# Mutating a minibinder against ADP-ribosylation factor

The target, ADP-ribosylation factor: MGNFASLFSKLFGKKEMRILMVGLDAAGKTTILYKLKLGEIVTTIPTIGFNVETVEYKNISFTVWDVGGQDKIRPLWRHYFQNTQGLIFVVDSNDRERVGEAKEELMRMLAEDELRDAVLLVFANKQDLPNAMNAAELTDKLALHSLRHRNWYIQATCATTGDGLYEGLDWLSSQLRNAK

The starting binder: PPPMSADEARFIARLFIRRIAQSGGEKAELLDREDWDYLEDAARTARDQGRPGAERLLRDVRRYRQ

Predicted starting complex, target first:
Amino acid sequence: MGNFASLFSKLFGKKEMRILMVGLDAAGKTTILYKLKLGEIVTTIPTIGFNVETVEYKNISFTVWDVGGQDKIRPLWRHYFQNTQGLIFVVDSNDRERVGEAKEELMRMLAEDELRDAVLLVFANKQDLPNAMNAAELTDKLALHSLRHRNWYIQATCATTGDGLYEGLDWLSSQLRNAK
Amino acid sequence: PPPMSADEARFIARLFIRRIAQSGGEKAELLDREDWDYLEDAARTARDQGRPGAERLLRDVRRYRQ
Repeated sequence: MGNFASLFSKLFGKKEMRILMVGLDAAGKTTILYKLKLGEIVTTIPTIGFNVETVEYKNISFTVWDVGGQDKIRPLWRHYFQNTQGLIFVVDSNDRERVGEAKEELMRMLAEDELRDAVLLVFANKQDLPNAMNAAELTDKLALHSLRHRNWYIQATCATTGDGLYEGLDWLSSQLRNAK
Repeated sequence: PPPMSADEARFIARLFIRRIAQSGGEKAELLDREDWDYLEDAARTARDQGRPGAERLLRDVRRYRQ
């Protein structure tokens, strides 16, 4: 019987796609996961001072955590960088006060050697808010044009309605490497 | 059968058609009848609910299926 897993295996091989989704607290990461109907389940594995969720949907593994404010546990993040093909960075487009902090955390992530080959998708989330920074303004505030040797894209999203989410994932999937 | 939203259906159809197209169509030979039924159903769902690009997507699915 035809299904997603059968098609994925035949066309992409048996590789699991591993995606990290990160951003400051309250950027909307959990809402994004639920709105995409990334289905079943969530394994919440609390650690001391470090909360991470892994959500598996079909052949895709999403691992999600908050960045910022927890520098003592950053060495633990490296476990999740291994074999990561894509990085989704979620930004609260209406939070002008913390966009500088978001930029700093993004650039620290991108400096990790284990992530050098990961493509970058930025979700400029909360675009439904009237004073939200648009994608062009966030591109400047996050200095995305300064990135060298990195495939990146920024997608305006509204997680509560789902607007923009599948368009961003479509770009991400078009950039991911395939097994032979 | 679990319901598939039109946005999800379009994403699924585009994901797999893009992979087939990148192979110059060669990977289309890997799919059996049930695989094509699933893929065409996803494209048709997106088309029936008016998603942008879905009519072309369904035509591409049918073209590679031939």

Every structure and every effect on binding here is a computer prediction, not a measurement.

## Step 1: R18->H + R19->Y

Q: Does R18->H + R19->Y cost us anything in binding?

A: Yes, predicted binding falls sharply. In the starting binder's first helix, R18 forms a salt bridge with target D170, while R19 lies against target L11 and F12 and hydrogen-bonds to the L11 backbone. The variant has no reliable pose, so we can't tell which replacement is responsible.

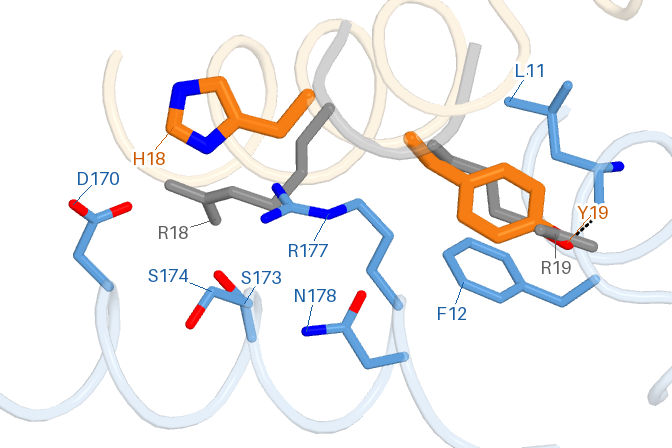
R18->H + R19->Y near target L11, F12 and D170, with old side chains gray, new ones orange and target residues blue. Only one of the repeated predictions is pictured each time, with dashes for its possible hydrogen bonds; some don't hold up in repeat predictions, and the text doesn't count them.

## Step 2: R14->Y + E29->R

Q: Does R14->Y + E29->R undermine what the running best does well?

A: Yes, it is predicted to bind less well. Binder R14 also pairs with target D170, whereas the uncharged tyrosine rests against target S174. Position 29, in the second helix, makes no lasting contact either way. The missing salt bridge is a plausible cause, though binder E8 also shifts from target Y166 to Y57.

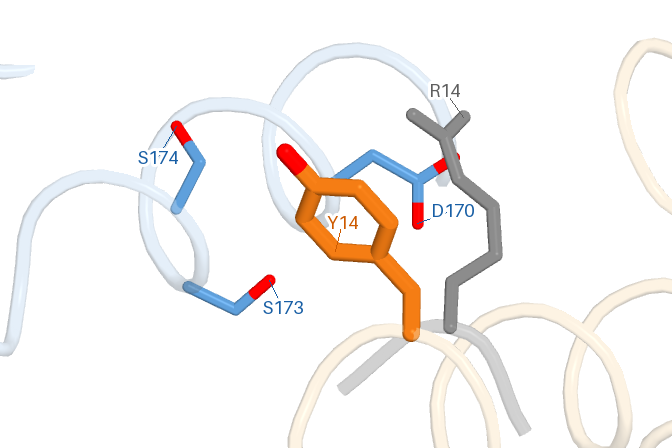
R14->Y beside target D170, S173 and S174.

## Step 3: Q22->N + L31->A

Q: Where does Q22->N + L31->A stand relative to the running best?

A: Far behind in predicted binding, with no dependable pose. Binder Q22 has no steady partner, but L31, in a loop, nestles against target L7 and L11. Alanine probably leaves that greasy surface poorly covered, although the pair doesn't isolate it.

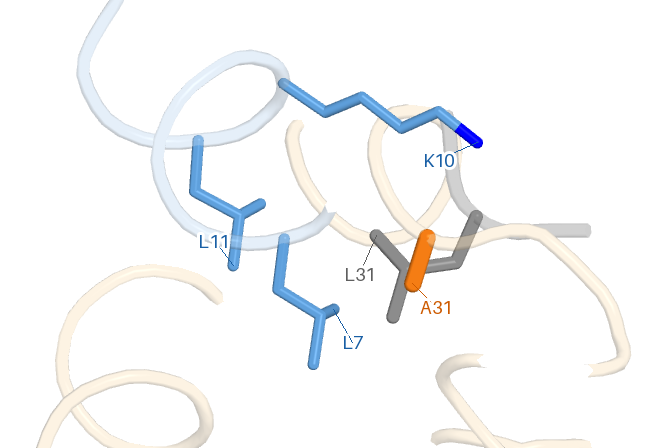
L31->A overlaid on the earlier pose, with target L7, K10 and L11.

## Step 4: F11->W + I20->S

Q: Is binding lost with F11->W + I20->S?

A: Yes, modelled binding drops steeply, and the variant's placement is uncertain. In the first helix, binder F11 sits against target Y166, L169 and D170, and I20 against target L11. Tryptophan needs more room and serine gives up a hydrophobic contact; either could matter.

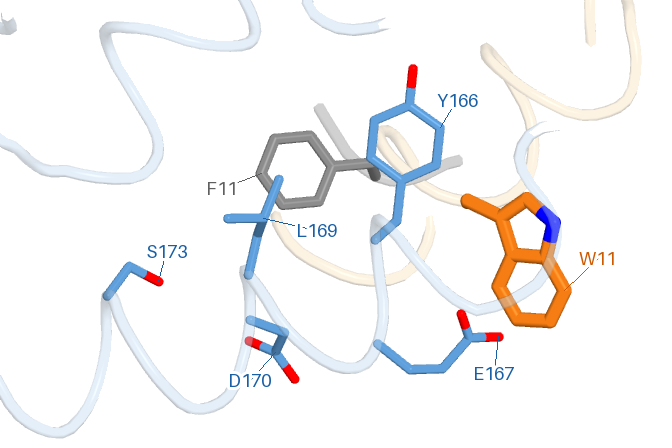
F11->W near target Y166, L169 and D170.

## Step 5: F16->T + R18->L

Q: Is F16->T + R18->L likely to strengthen binding?

A: No, it probably weakens it greatly, and no convincing pose emerges. Binder F16 sits amid target F4, L7, F8, L11 and F12, a hydrophobic patch that a small, polar threonine could hardly fill. Leucine at 18 also cannot form the salt bridge to target D170.

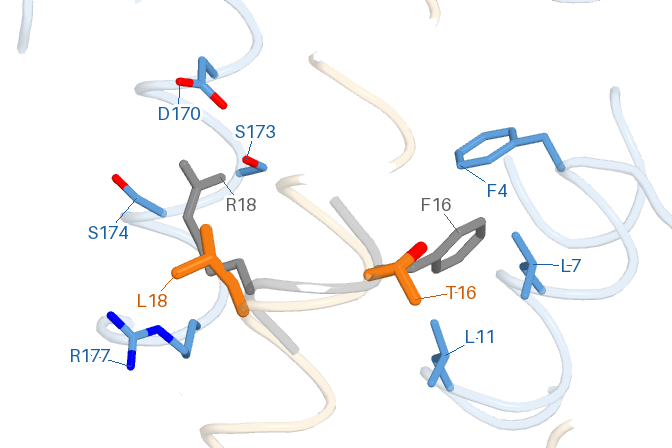
F16->T + R18->L with target F4, L7, L11 and D170.

## Step 6: F11->L + Y38->M

Q: Does F11->L + Y38->M cost us any binding?

A: Yes, the predicted cost is large. Binder Y38, in the third helix, covers target G2, N3, F4 and L7, while F11 meets target Y166. Both replacements stay hydrophobic, so the flat rings may be what counts, but there is no trustworthy pose to check.

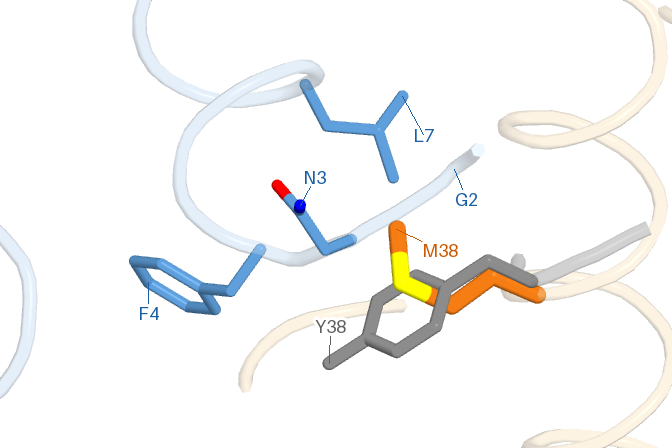
Y38->M overlaid on the earlier pose, with target G2, N3, F4 and L7.

## Step 7: R10->H + E34->G

Q: Does R10->H + E34->G undermine the running best?

A: No, predicted binding keeps pace, though the mutations aren't kept. Binder position 10 loses its salt bridge to target E167, and position 34, in the third helix, goes from resting on target M1 to grazing M1 and G2. Binder R18 gains a hydrogen bond to target S173. Neither original side chain looks essential.

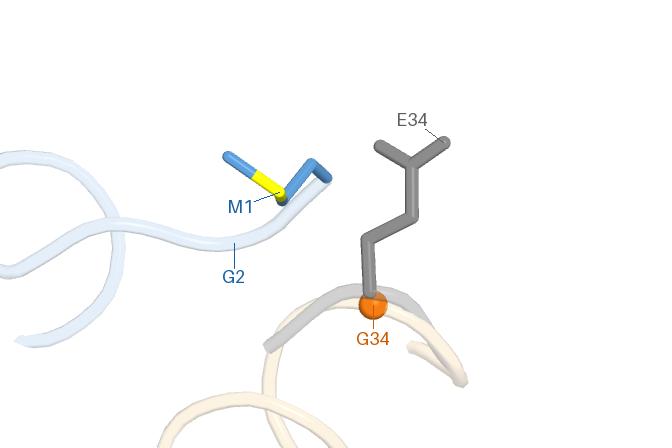
E34->G beside target M1 and G2.

## Step 8: E8->R + R18->E

Q: Where does E8->R + R18->E stand against the running best?

A: Far behind, by prediction, and without a settled pose. Both mutations reverse a charge. Binder E8 normally leans on target Y166, and a glutamate at 18 would face the likewise negative target D170. Repulsion there is a reasonable suspect, but the arginine may contribute.

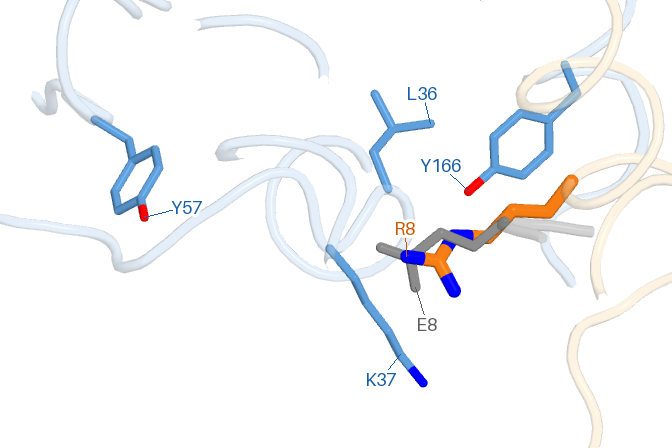
E8->R near target K37, Y57 and Y166.

## Step 9: E8->L + I12->M

Q: Is binding lost with E8->L + I12->M?

A: Yes, computed binding declines severely. Binder E8 gives up its charge beside target Y166, and I12, which touches target F4, trades a branched side chain for a flexible one. With the pose in doubt, contacts can't explain the loss.

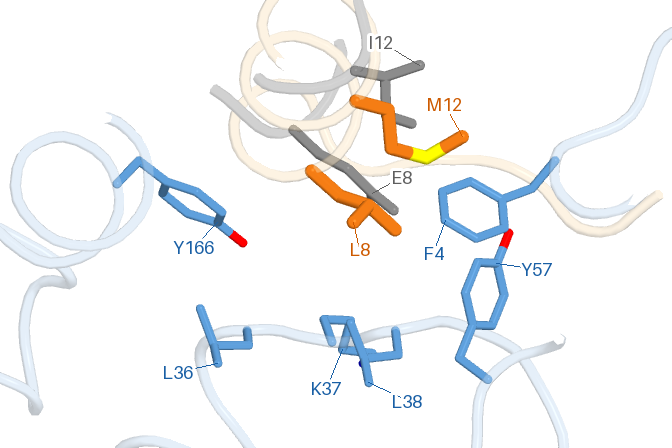
E8->L + I12->M near target F4, Y57 and Y166.

## Step 10: E8->V + L39->W

Q: Is E8->V + L39->W likely to strengthen binding?

A: No, it probably weakens it badly, and no firm pose results. Binder L39, in the third helix, only brushes target L7, and tryptophan may crowd that spot. Arginine, leucine and now valine at 8 all appear in poor variants, hinting that E8 matters, though it never changes alone.

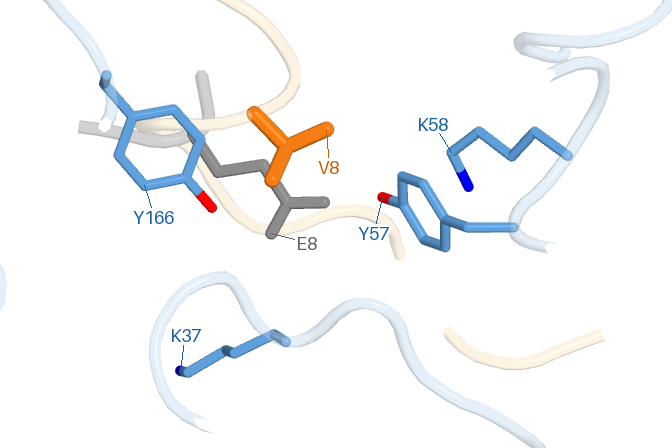
E8->V overlaid on the earlier pose, with target Y57, K58 and Y166.

## Step 11: F16->P + Y38->F

Q: Does F16->P + Y38->F cost us anything in binding?

A: Yes, the predicted loss is heavy. Of the hydrophobic patch that binder F16 covers, proline reaches only target L11, and it tends to disrupt helices too. Binder F38 keeps target G2, F4 and L7 but loses N3, and binder D35 loses its hydrogen bond to target S6. The proline looks the likelier cause.

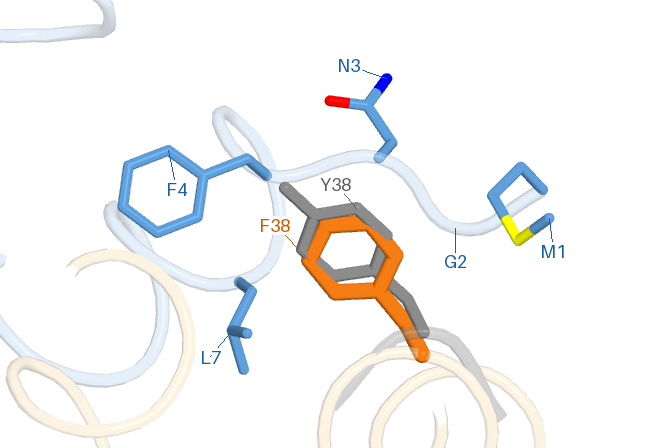
Y38->F beside target G2, N3, F4 and L7.

## Step 12: R18->H + E34->I

Q: Does R18->H + E34->I undermine the running best?

A: Yes, modelled binding suffers greatly and the pose is unresolved. Histidine is shorter than arginine and mostly neutral, a poor partner for target D170. Binder position 34, by target M1, tolerates glycine in step 7, so suspicion leans toward position 18, although isoleucine could bring its own trouble.

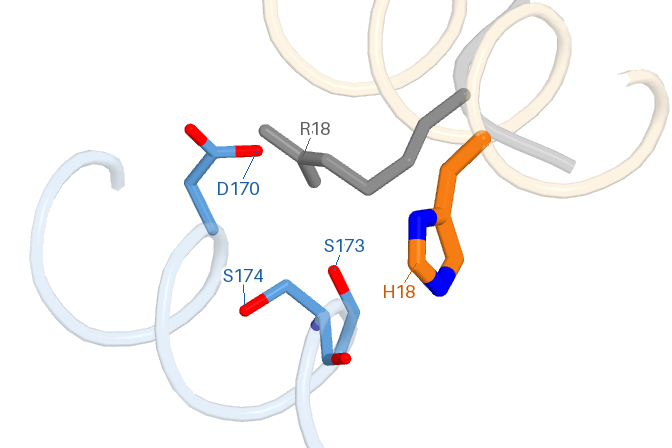
R18->H overlaid on the earlier pose, with target D170, S173 and S174.

## Step 13: R19->A

Q: Where does R19->A stand relative to the running best?

A: About level in predicted binding, so the starting design stays. Alanine still touches target L11 and F12. The arginine's hydrogen bond to the target L11 backbone disappears, but binder K27 makes one instead. Losing R19 therefore seems unlikely to explain step 1 by itself.

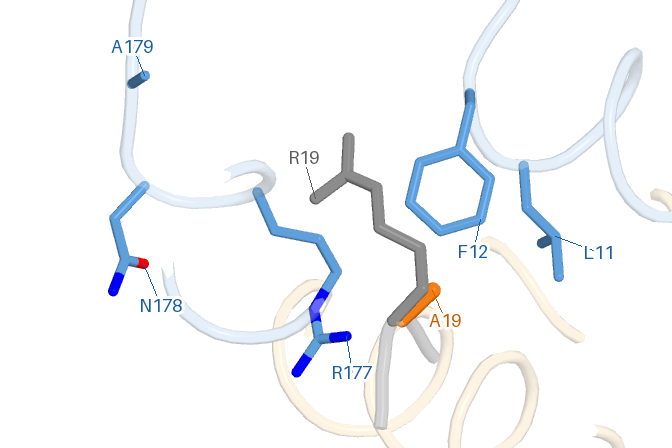
R19->A beside target L11 and F12.

## Step 14: D7->S + D35->L

Q: Is binding lost with D7->S + D35->L?

A: Yes, expected binding plunges, with no credible pose. Binder D7 rests on target Y166. Binder D35, in the third helix, hydrogen-bonds to target S6 and forms a salt bridge with target K10. Leucine can do neither, which may be the larger problem.

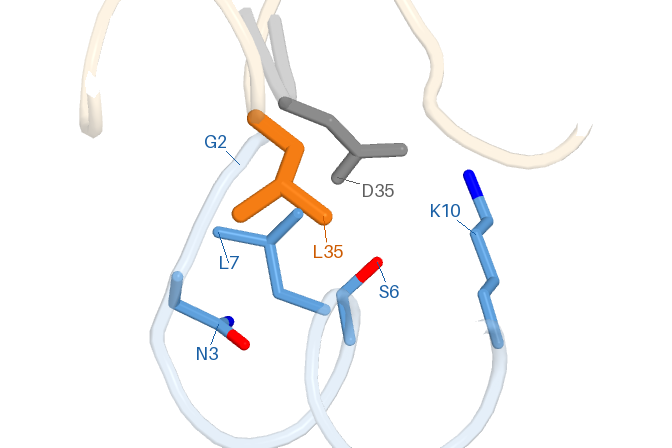
D35->L overlaid on the earlier pose, with target S6, L7 and K10.

## Step 15: L15->I + E34->S

Q: Is L15->I + E34->S likely to strengthen binding?

A: Yes, likely, and this becomes the running best. In the first helix, binder I15 keeps leucine's contact with target F4 but lets go of F12. Binder S34 stays against target M1 and adds hydrogen bonds to the G2 backbone, which small polar side chains are well suited to approach. Binder E8 also gains a salt bridge with target K58. Neither mutation can take sole credit.

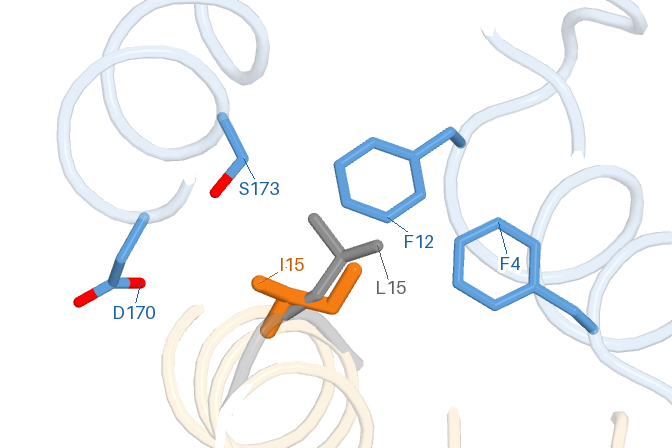
L15->I near target F4 and F12.

## Step 16: F11->W

Q: Does F11->W cost us any binding?

A: No, it gains predicted binding and is carried forward. Tryptophan keeps phenylalanine's contacts with target Y166, L169 and D170 and extends to target F4, Y57, K58 and I60. The larger ring appears to fill a broad, largely hydrophobic pocket. This points to I20->S as the trouble in step 4, though the surrounding design has since changed.

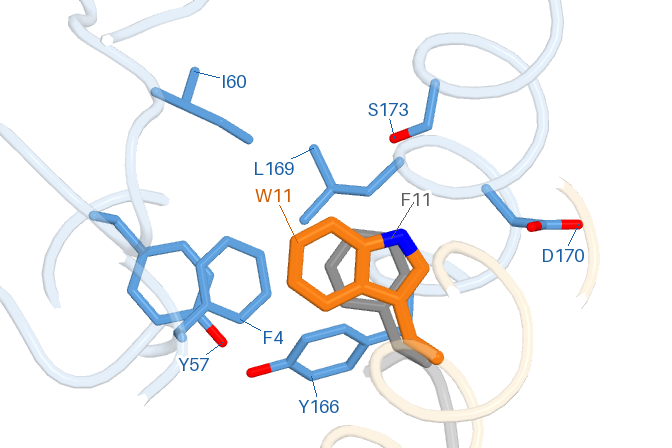
F11->W among target F4, Y57, I60, Y166 and L169.

## Step 17: S5->V + R19->A

Q: Does S5->V + R19->A undermine the running best?

A: No, it builds on it in predicted binding, and both mutations stay. Binder position 5, in the opening loop, goes from no steady contact to skimming target K37. Binder A19 still meets target L11 and F12 but gives up arginine's hydrogen bonds to target L11 and N178. These contacts don't explain the gain. R19->A is neutral in step 13, but on a different background, so valine can't simply be credited.

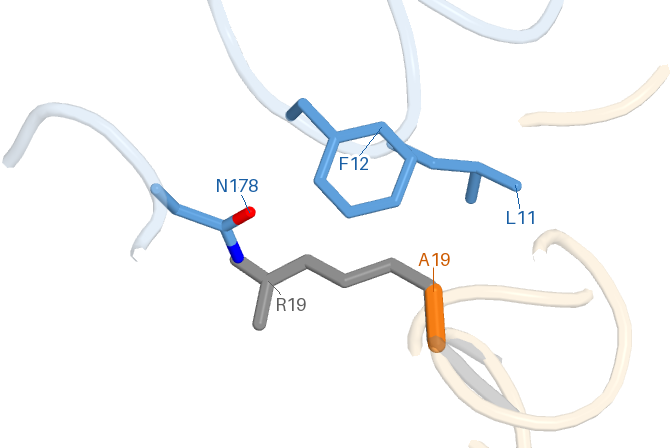
R19->A with target L11, F12 and N178.

## Step 18: F16->N + K27->I

Q: Where does F16->N + K27->I stand relative to the running best?

A: Far behind in predicted binding, with no secure pose, so neither is kept. Asparagine would put a polar amide into the target's hydrophobic patch around F4, F8 and F12. In the binder's second helix, isoleucine also lacks the amino group that lets K27 hydrogen-bond to the target L11 backbone.

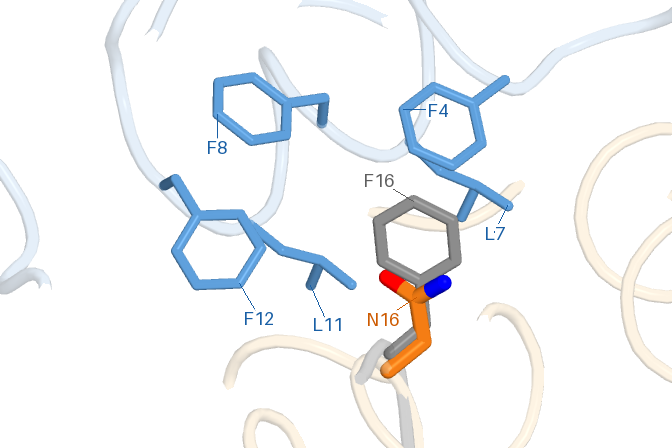
F16->N overlaid on the earlier pose, with target F4, L7, F8, L11 and F12.

## The final design

The overall best comes from step 17 and carries S5->V + F11->W + L15->I + R19->A + E34->S. It is predicted to bind far better than the start, with a confidently modelled interface.

Its sequence: PPPMVADEARWIARIFIRAIAQSGGEKAELLDRSDWDYLEDAARTARDQGRPGAERLLRDVRRYRQ

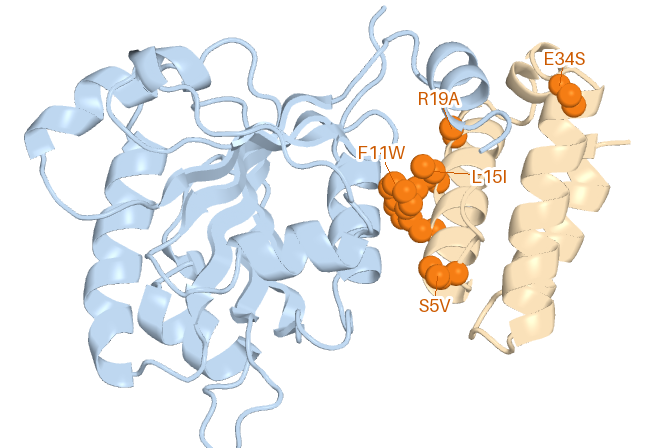
The final complex, with the target pale blue, the binder pale orange and the side chains that differ from the start as orange spheres.

## What this target wants

The predictions favor hydrophobic cover for the target's N-terminal helix. Binder F16 sits at the center of target F4, L7, F8, L11 and F12, supported by binder I12, I15, I20, L31 and the aromatic Y38. Beside that patch, the pocket lined by target Y57, I60, Y166 and L169 favors a large ring at binder position 11, where tryptophan gives the only gain traced to a single mutation.

Around this core, the predictions favor complementary charges: binder R14 and R18 against target D170, and binder D32 and D35 against target K10. Glutamate at binder position 8, which ends up hydrogen-bonded to target Y57, also looks worth keeping. Binder positions 10 and 34 seem more forgiving, and the hydrogen bonds of S34 are not a steady feature of the final model. Alanine is enough at binder position 19.

The predictions argue against small, polar or helix-breaking residues at binder position 16, against shrinking I20 or L31, and against removing the charges at 8, 14, 18 or 35. These warnings all come from paired mutations, so each is an inference.